Designing a minibinder for a winged helix-turn-helix protein

The target, a winged helix-turn-helix domain-containing protein from a Verrucomicrobiota bacterium: MPRIDFASRRANRSLATSALLNLLRRGAPRFFSLAEVVGRWVWIQFECEPALETRRQLAQLGFHWNQTRRAWQHPCGVYRDAGVAFDPRRKFGSYFAADMMLP

The starting binder, 88 residues long: MMERLRRLSREDIQDLFDYLELEAFEFAVKKGKTTALRIVLDGMAEFQAGGEDGAAVLERVFRRAARDPDADRLLRRAAEEFLEAAAQ

The target site includes a helical stretch bearing Phe6, Arg9, Arg10 and Arg13, another bearing Leu52, Arg55 and Arg56, a strand from His64 to Asn66, and nearby loops. The binder meets it mainly with helix 2, supported by helices 3 and 5. All structures and binding outcomes here are computed, not measured. Each mutant is made from, and compared with, the best design so far, called the reference. Every change is in the binder.

1. Is L22D predicted to bind better than the reference? Result: No, it is a large step backward. In the reference, Leu22 on binder helix 2 rests against the target's Ile4, Arg55 and Arg56. The mutant cannot be placed reliably on the target, so its contacts are unknown. Aspartate might seem to suit arginines, but their stems are hydrocarbon, and a short charged side chain probably covers them poorly.

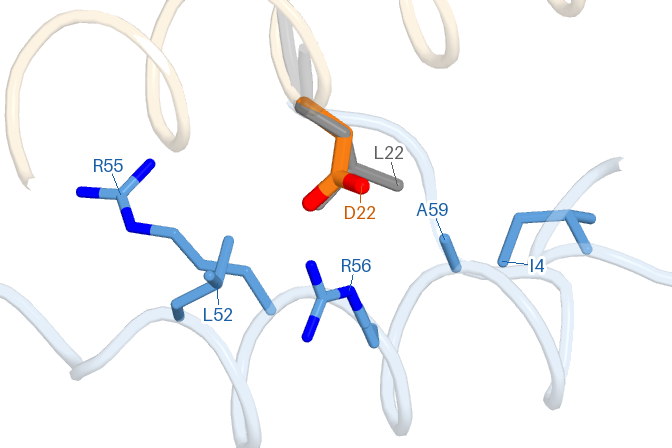
L22D, overlaid on the reference pose near target Ile4, Arg55 and Arg56, with the old side chain gray, the new one orange and target residues blue. Dashes in these pictures mark polar contacts in a single prediction; some don't hold up in repeat predictions, and the text doesn't count them.

2. Would E11K+D15A strengthen the binder's grip? Result: No, the predicted grip is far weaker. On binder helix 2, Glu11 forms a salt bridge with target Arg13 and touches Tyr79, while Asp15 pairs with target Arg9 and Arg10. The mutant has no trustworthy pose. Reversing one negative charge and removing another beside these arginines is a likely cause, though the pair cannot show each change's share.

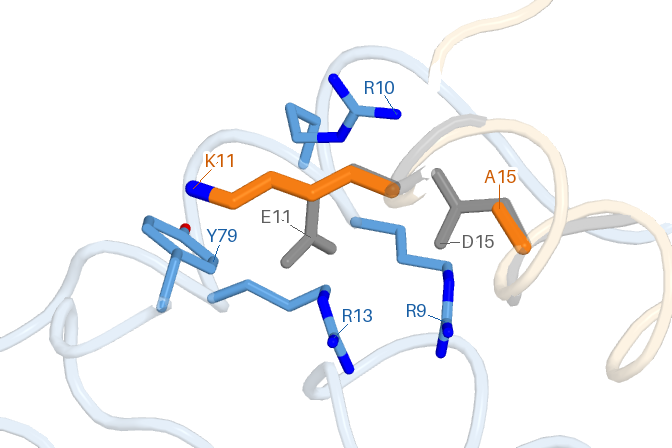
E11K+D15A, overlaid on the reference pose beside target Arg9, Arg10, Arg13 and Tyr79.

3. What is the call on Y19W: keep, cut or indifferent? Result: Cut; predicted binding worsens. Tryptophan on binder helix 2 lies against target Ile4 and Phe6, just as tyrosine does, while binder Glu26 loses its salt bridge to target Arg3. The larger ring may shift the fit, but the contacts offer no clear explanation.

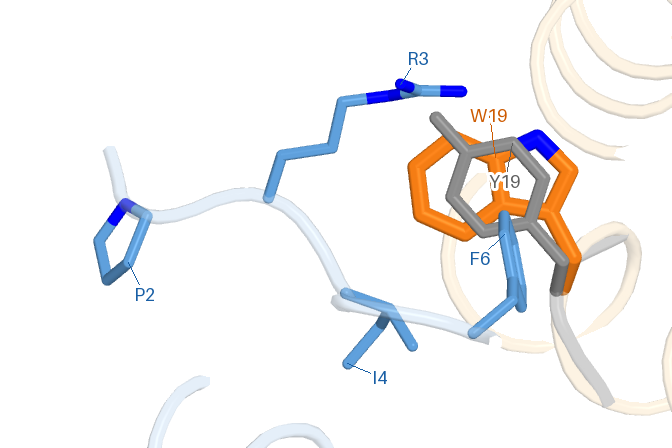
Y19W beside target Pro2, Arg3, Ile4 and Phe6.

4. Which way does affinity move with E11D? Result: Downward, in the prediction. The shorter acid keeps the salt bridge to target Arg13 and adds one to target Arg10, but no longer lies against Tyr79. Charge alone seems insufficient here, and glutamate's extra carbon may let it serve both an arginine and the ring.

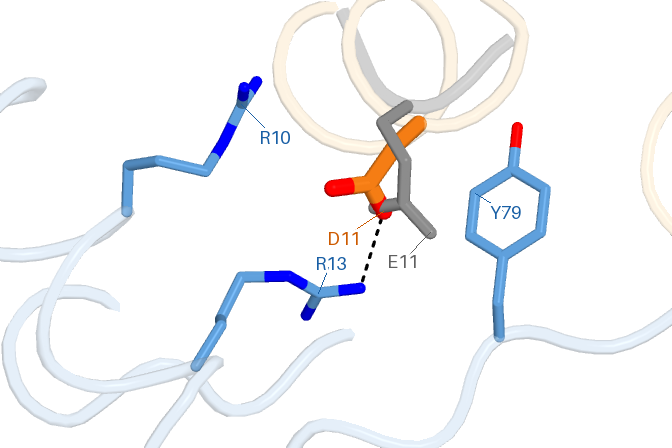
E11D among target Arg10, Arg13 and Tyr79.

5. Is L22I an improvement on the reference? Result: No, it is a predicted step backward. Isoleucine retains leucine's contact with target Arg56 but loses Ile4 and Arg55. The side chains are equal in size and both hydrophobic, so shape is the likely difference: isoleucine branches closer to the backbone.

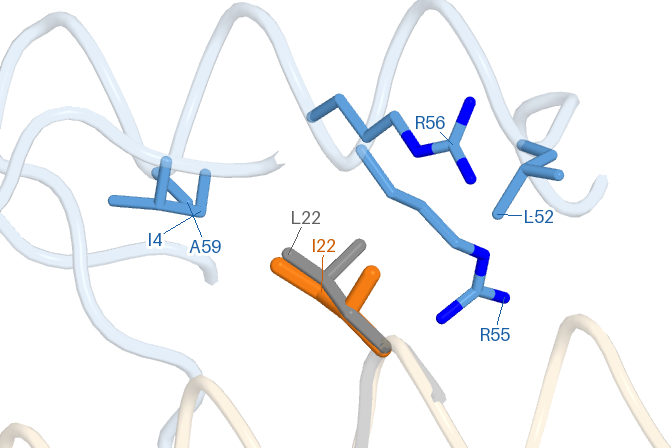
L22I near target Ile4, Leu52, Arg55 and Arg56.

6. Would L22M tighten the grip? Result: No, the modelled grip weakens greatly. Methionine still reaches target Ile4 and Arg56 but misses Arg55, and binder Phe25 picks up target Glu49. A flexible, unbranched chain may fill the space less snugly than leucine, although these modest shifts do not account for so large a drop.

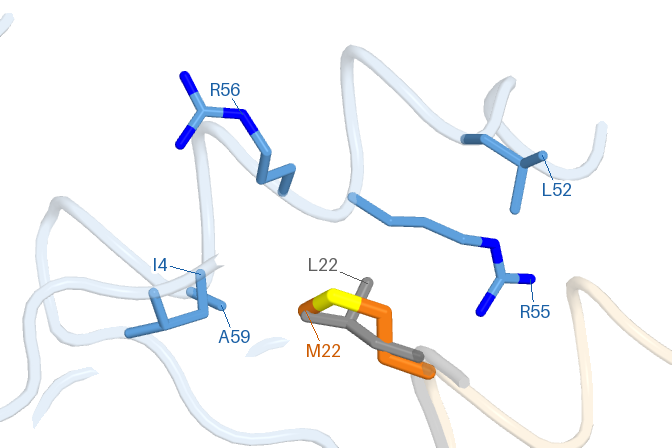
L22M near target Ile4, Leu52, Arg55 and Arg56.

7. Keep, cut or indifferent on E26V? Result: Indifferent; predicted binding is flat, and the reference stays. Glu26, toward the far end of binder helix 2, forms salt bridges with target Arg3 and Arg56 and touches Leu52. Valine gives up the charge pairing but nestles against Arg3 and Leu52. Binder Leu22 also reaches target Arg3, and binder Arg10 touches target Asp81 and hydrogen-bonds to its backbone. These gains may offset the loss, or the salt bridges may be worth little.

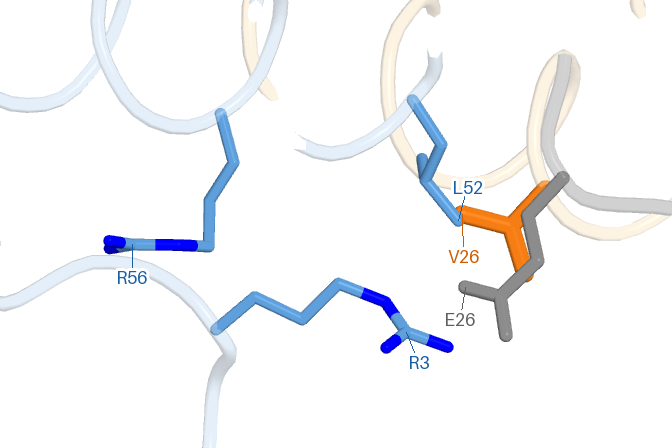
E26V beside target Arg3, Leu52 and Arg56.

8. Where does Q14S take the affinity? Result: Sharply downward, by the model's estimate. Gln14 on binder helix 2 leans on target His64, whereas serine, presumably too short, holds no lasting contact. Binder Glu11 also trades target Arg13 for Arg10, and binder Phe25 gains target Glu49. The cost may therefore reflect a wider shift of the helix.

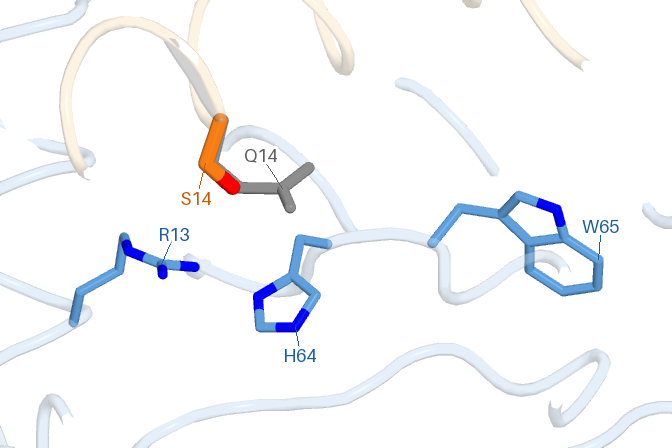
Q14S near target Arg13, His64 and Trp65.

9. Does E11K improve on the reference? Result: No, predicted binding is far worse. Lysine preserves the contact with target Tyr79 but loses the Arg13 salt bridge, and a new hydrogen bond from binder Arg10 to the target's Asp81 backbone does not compensate. Repulsion from the target's arginines is the likely problem. This change alone could account for a large loss in mutant 2, leaving the effect of D15A unknown.

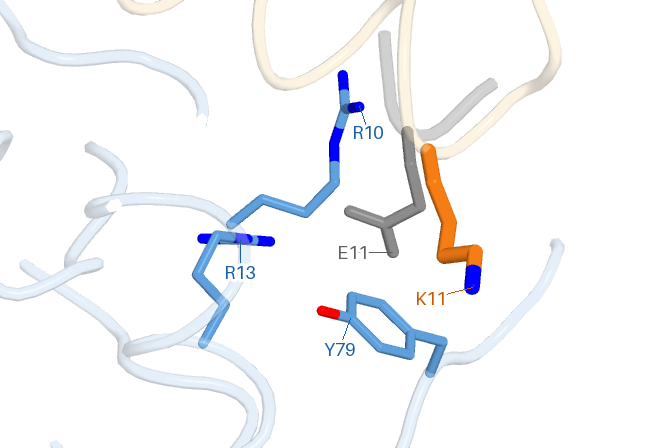
E11K among target Arg10, Arg13 and Tyr79.

10. Would Q48L+A49E strengthen the grip? Result: Yes, predicted binding strengthens, and this mutant becomes the reference. On binder helix 3, Gln48 hydrogen-bonds to the backbone of target Trp65 and Gln67 and touches Asn66. Leucine gives up those bonds but stays against Asn66, and its own backbone bonds to that of target Gly83. Ala49 only grazes Gly83, whereas glutamate reaches target Thr68, lying against it and forming a hydrogen bond. Binder Arg10 gains the bond to the target's Asp81 backbone, and binder Ala45 leaves target Gln67. Helix 3 may sit better against these loops, but neither change can be credited alone.

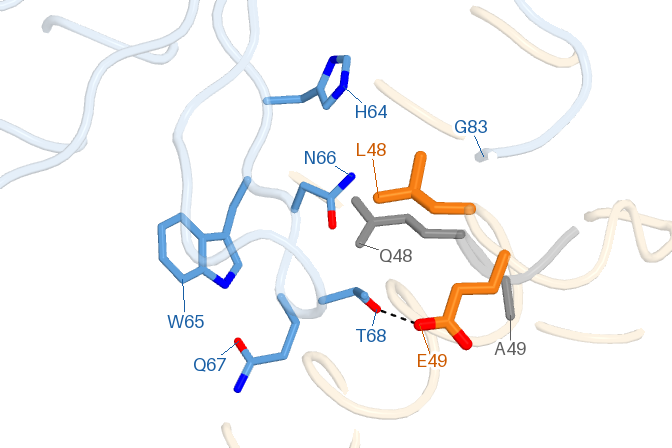
Q48L+A49E beside target Trp65, Asn66, Gln67, Thr68 and Gly83.

11. What is the call on E11D+D15E? Result: Cut; computed binding worsens. Binder Asp11 loses target Arg13 and only brushes Tyr79, while binder Glu15 holds target Arg10 but loses Arg9. The binder's contacts from Gln14 to target His64 and from Leu22 to target Arg56 also go. Binder Arg10 swaps its backbone bond with target Asp81 for a salt bridge, and binder Val29 meets target Leu52. Net charge is unchanged, which suggests that the reach of the acids matters.

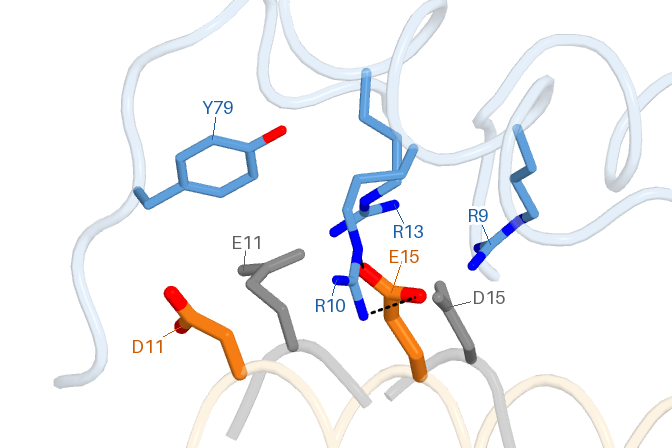
E11D+D15E facing target Arg9, Arg10, Arg13 and Tyr79.

12. Which way does affinity go with E11H+Y19I? Result: Steeply downward, in the model. Histidine rests against target Arg10 and Tyr79 but lacks glutamate's salt bridge to Arg13. Isoleucine, like the tyrosine it replaces, touches target Phe6, a ring that binder Asp15 gains and Ala85 on binder helix 5 loses. Binder Glu49 adds a backbone bond to target Gly83. The missing charge and the missing aromatic ring could each contribute.

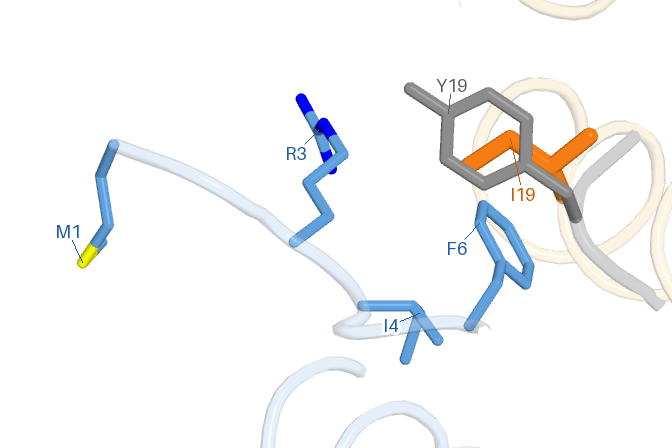
The Y19I change beside target Arg3, Ile4 and Phe6.

13. Is E11Y+L22F better than the reference? Result: No, it is a large predicted setback. No dependable pose emerges, so new contacts cannot be read. Tyrosine removes the binder acid that pairs with target Arg13, and phenylalanine may crowd the space leucine fills among target Ile4, Arg55 and Arg56. Either could be responsible.

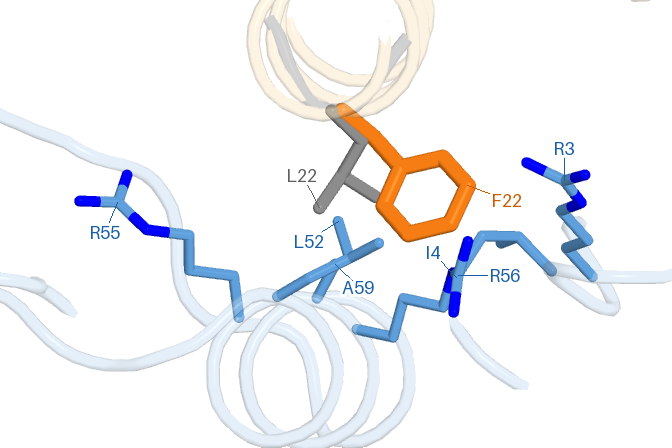
The L22F change, overlaid on the reference pose near target Ile4, Arg55 and Arg56.

14. Would L48Y firm up the grip? Result: No, predicted binding stays roughly where it is, and Leu48 is retained. Tyrosine loses leucine's contact with target Asn66 and the backbone bond to Gly83, merely skimming Asp81 and Gly83. Binder Arg10 loses its bond to target Asp81, Glu11 its bridge to target Arg13, and Gln14 its contact with target His64. In exchange, binder Glu21 meets target Trp65, and binder Val29 and Lys30 meet target Leu52. The interface seems to rebalance, so none of the lost contacts is indispensable in every setting.

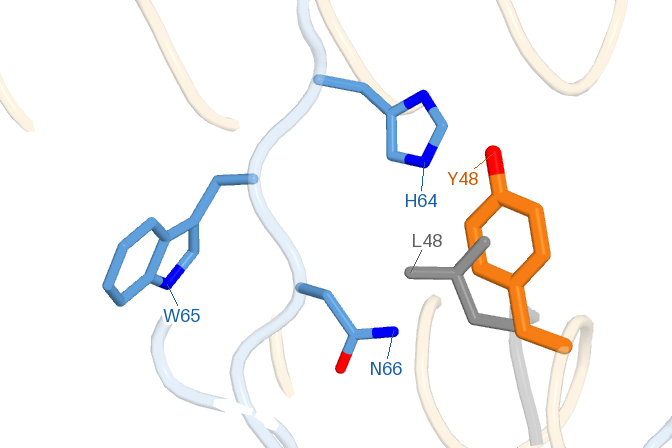
L48Y beside target His64, Trp65 and Asn66.

15. Keep, cut or indifferent on R10N+Y19I? Result: Cut; predicted binding is much worse. Arg10 on binder helix 2 touches target Asp81 and bonds to its backbone, but the shorter asparagine finds no stable partner. Binder Glu11 switches from target Arg13 to Arg10. Around target Phe6, the pattern of mutant 12 recurs: binder Ile19 stays in contact, Asp15 arrives and Ala85 departs. That repetition casts suspicion on Y19I, though it is never tested alone.

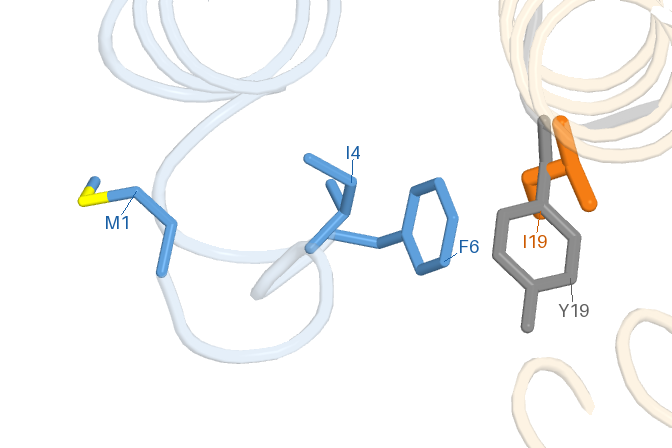
The Y19I change beside target Met1, Ile4 and Phe6.

16. Where does affinity move with S9A+D15E? Result: Downward, as computed. Binder position 9 lies in a loop and has no persistent target contact as serine or alanine. Binder Glu15 again keeps target Arg10 and loses Arg9. Binder Glu11 comes away from target Arg13 and Tyr79, and Gln14 from target His64, while binder Glu21 gains target Trp65 and Val29 gains target Leu52. The longer acid may displace this end of the helix, although an indirect effect of S9A cannot be excluded.

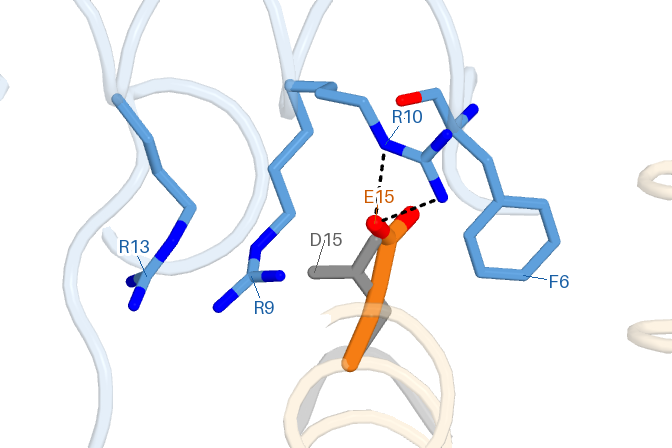
The D15E change beside target Phe6, Arg9, Arg10 and Arg13.

17. Is E26D an improvement on the reference? Result: Yes, a predicted improvement, and it becomes the reference. Aspartate keeps the salt bridge to target Arg3 and the contact with Leu52, while letting go of Arg56. Binder Leu22 now also touches target Arg3 and Leu52, and binder Asp18 gains a hydrogen bond to the target's Trp65 backbone. A shorter side chain may let helix 2 settle closer. Valine is also short but only breaks even, perhaps because it lacks the charge.

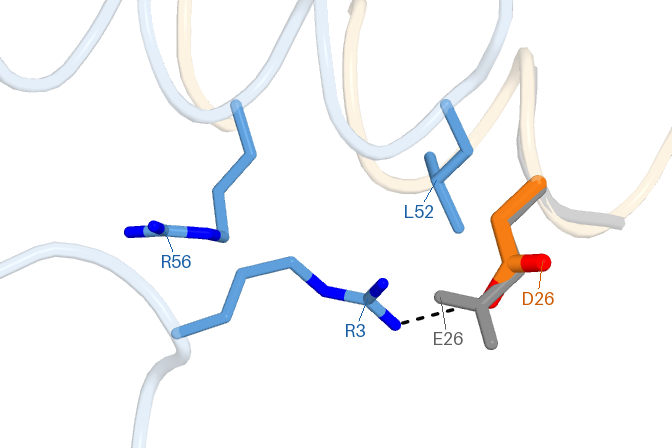
E26D beside target Arg3, Leu52 and Arg56.

The best design overall carries E26D+Q48L+A49E. Its interface is modelled with confidence, and its predicted binding is far better than that of the starting binder.

The final sequence: MMERLRRLSREDIQDLFDYLELEAFDFAVKKGKTTALRIVLDGMAEFLEGGEDGAAVLERVFRRAARDPDADRLLRRAAEEFLEAAAQ

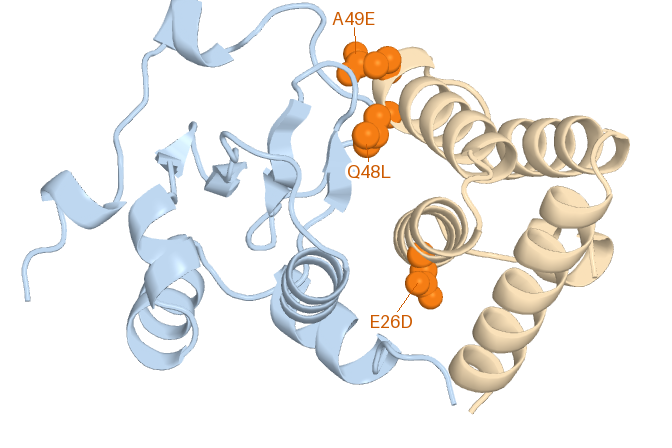
The final complex, with the target pale blue, the binder pale orange and the side chains that differ from the start shown as orange spheres.

What does this target want from a binder? The predictions favor a helix 2 that presents acids of the proper length to the target's arginines: glutamate at binder position 11 for Arg13 and Tyr79, aspartate at 26 for Arg3, and probably aspartate at 15 for Arg9 and Arg10. Binder Asp12, Asp18, Glu21 and Glu23 also pair with target arginines, though their importance is untested. Between the charges, the predictions favor close-fitting side chains: leucine at binder position 22 against target Ile4 and the arginine stems, tyrosine at 19 against target Phe6, and glutamine at 14 reaching target His64. On binder helix 3, they favor Leu48 together with Glu49, facing target Asn66 and Thr68, with tyrosine tolerated at 48.

The predictions argue against a positive charge at binder position 11, serine at 14, tryptophan at 19 and every replacement tried for Leu22. Even chemically similar substitutions need care, since shortening glutamate to aspartate lowers predicted binding at position 11 and raises it at position 26.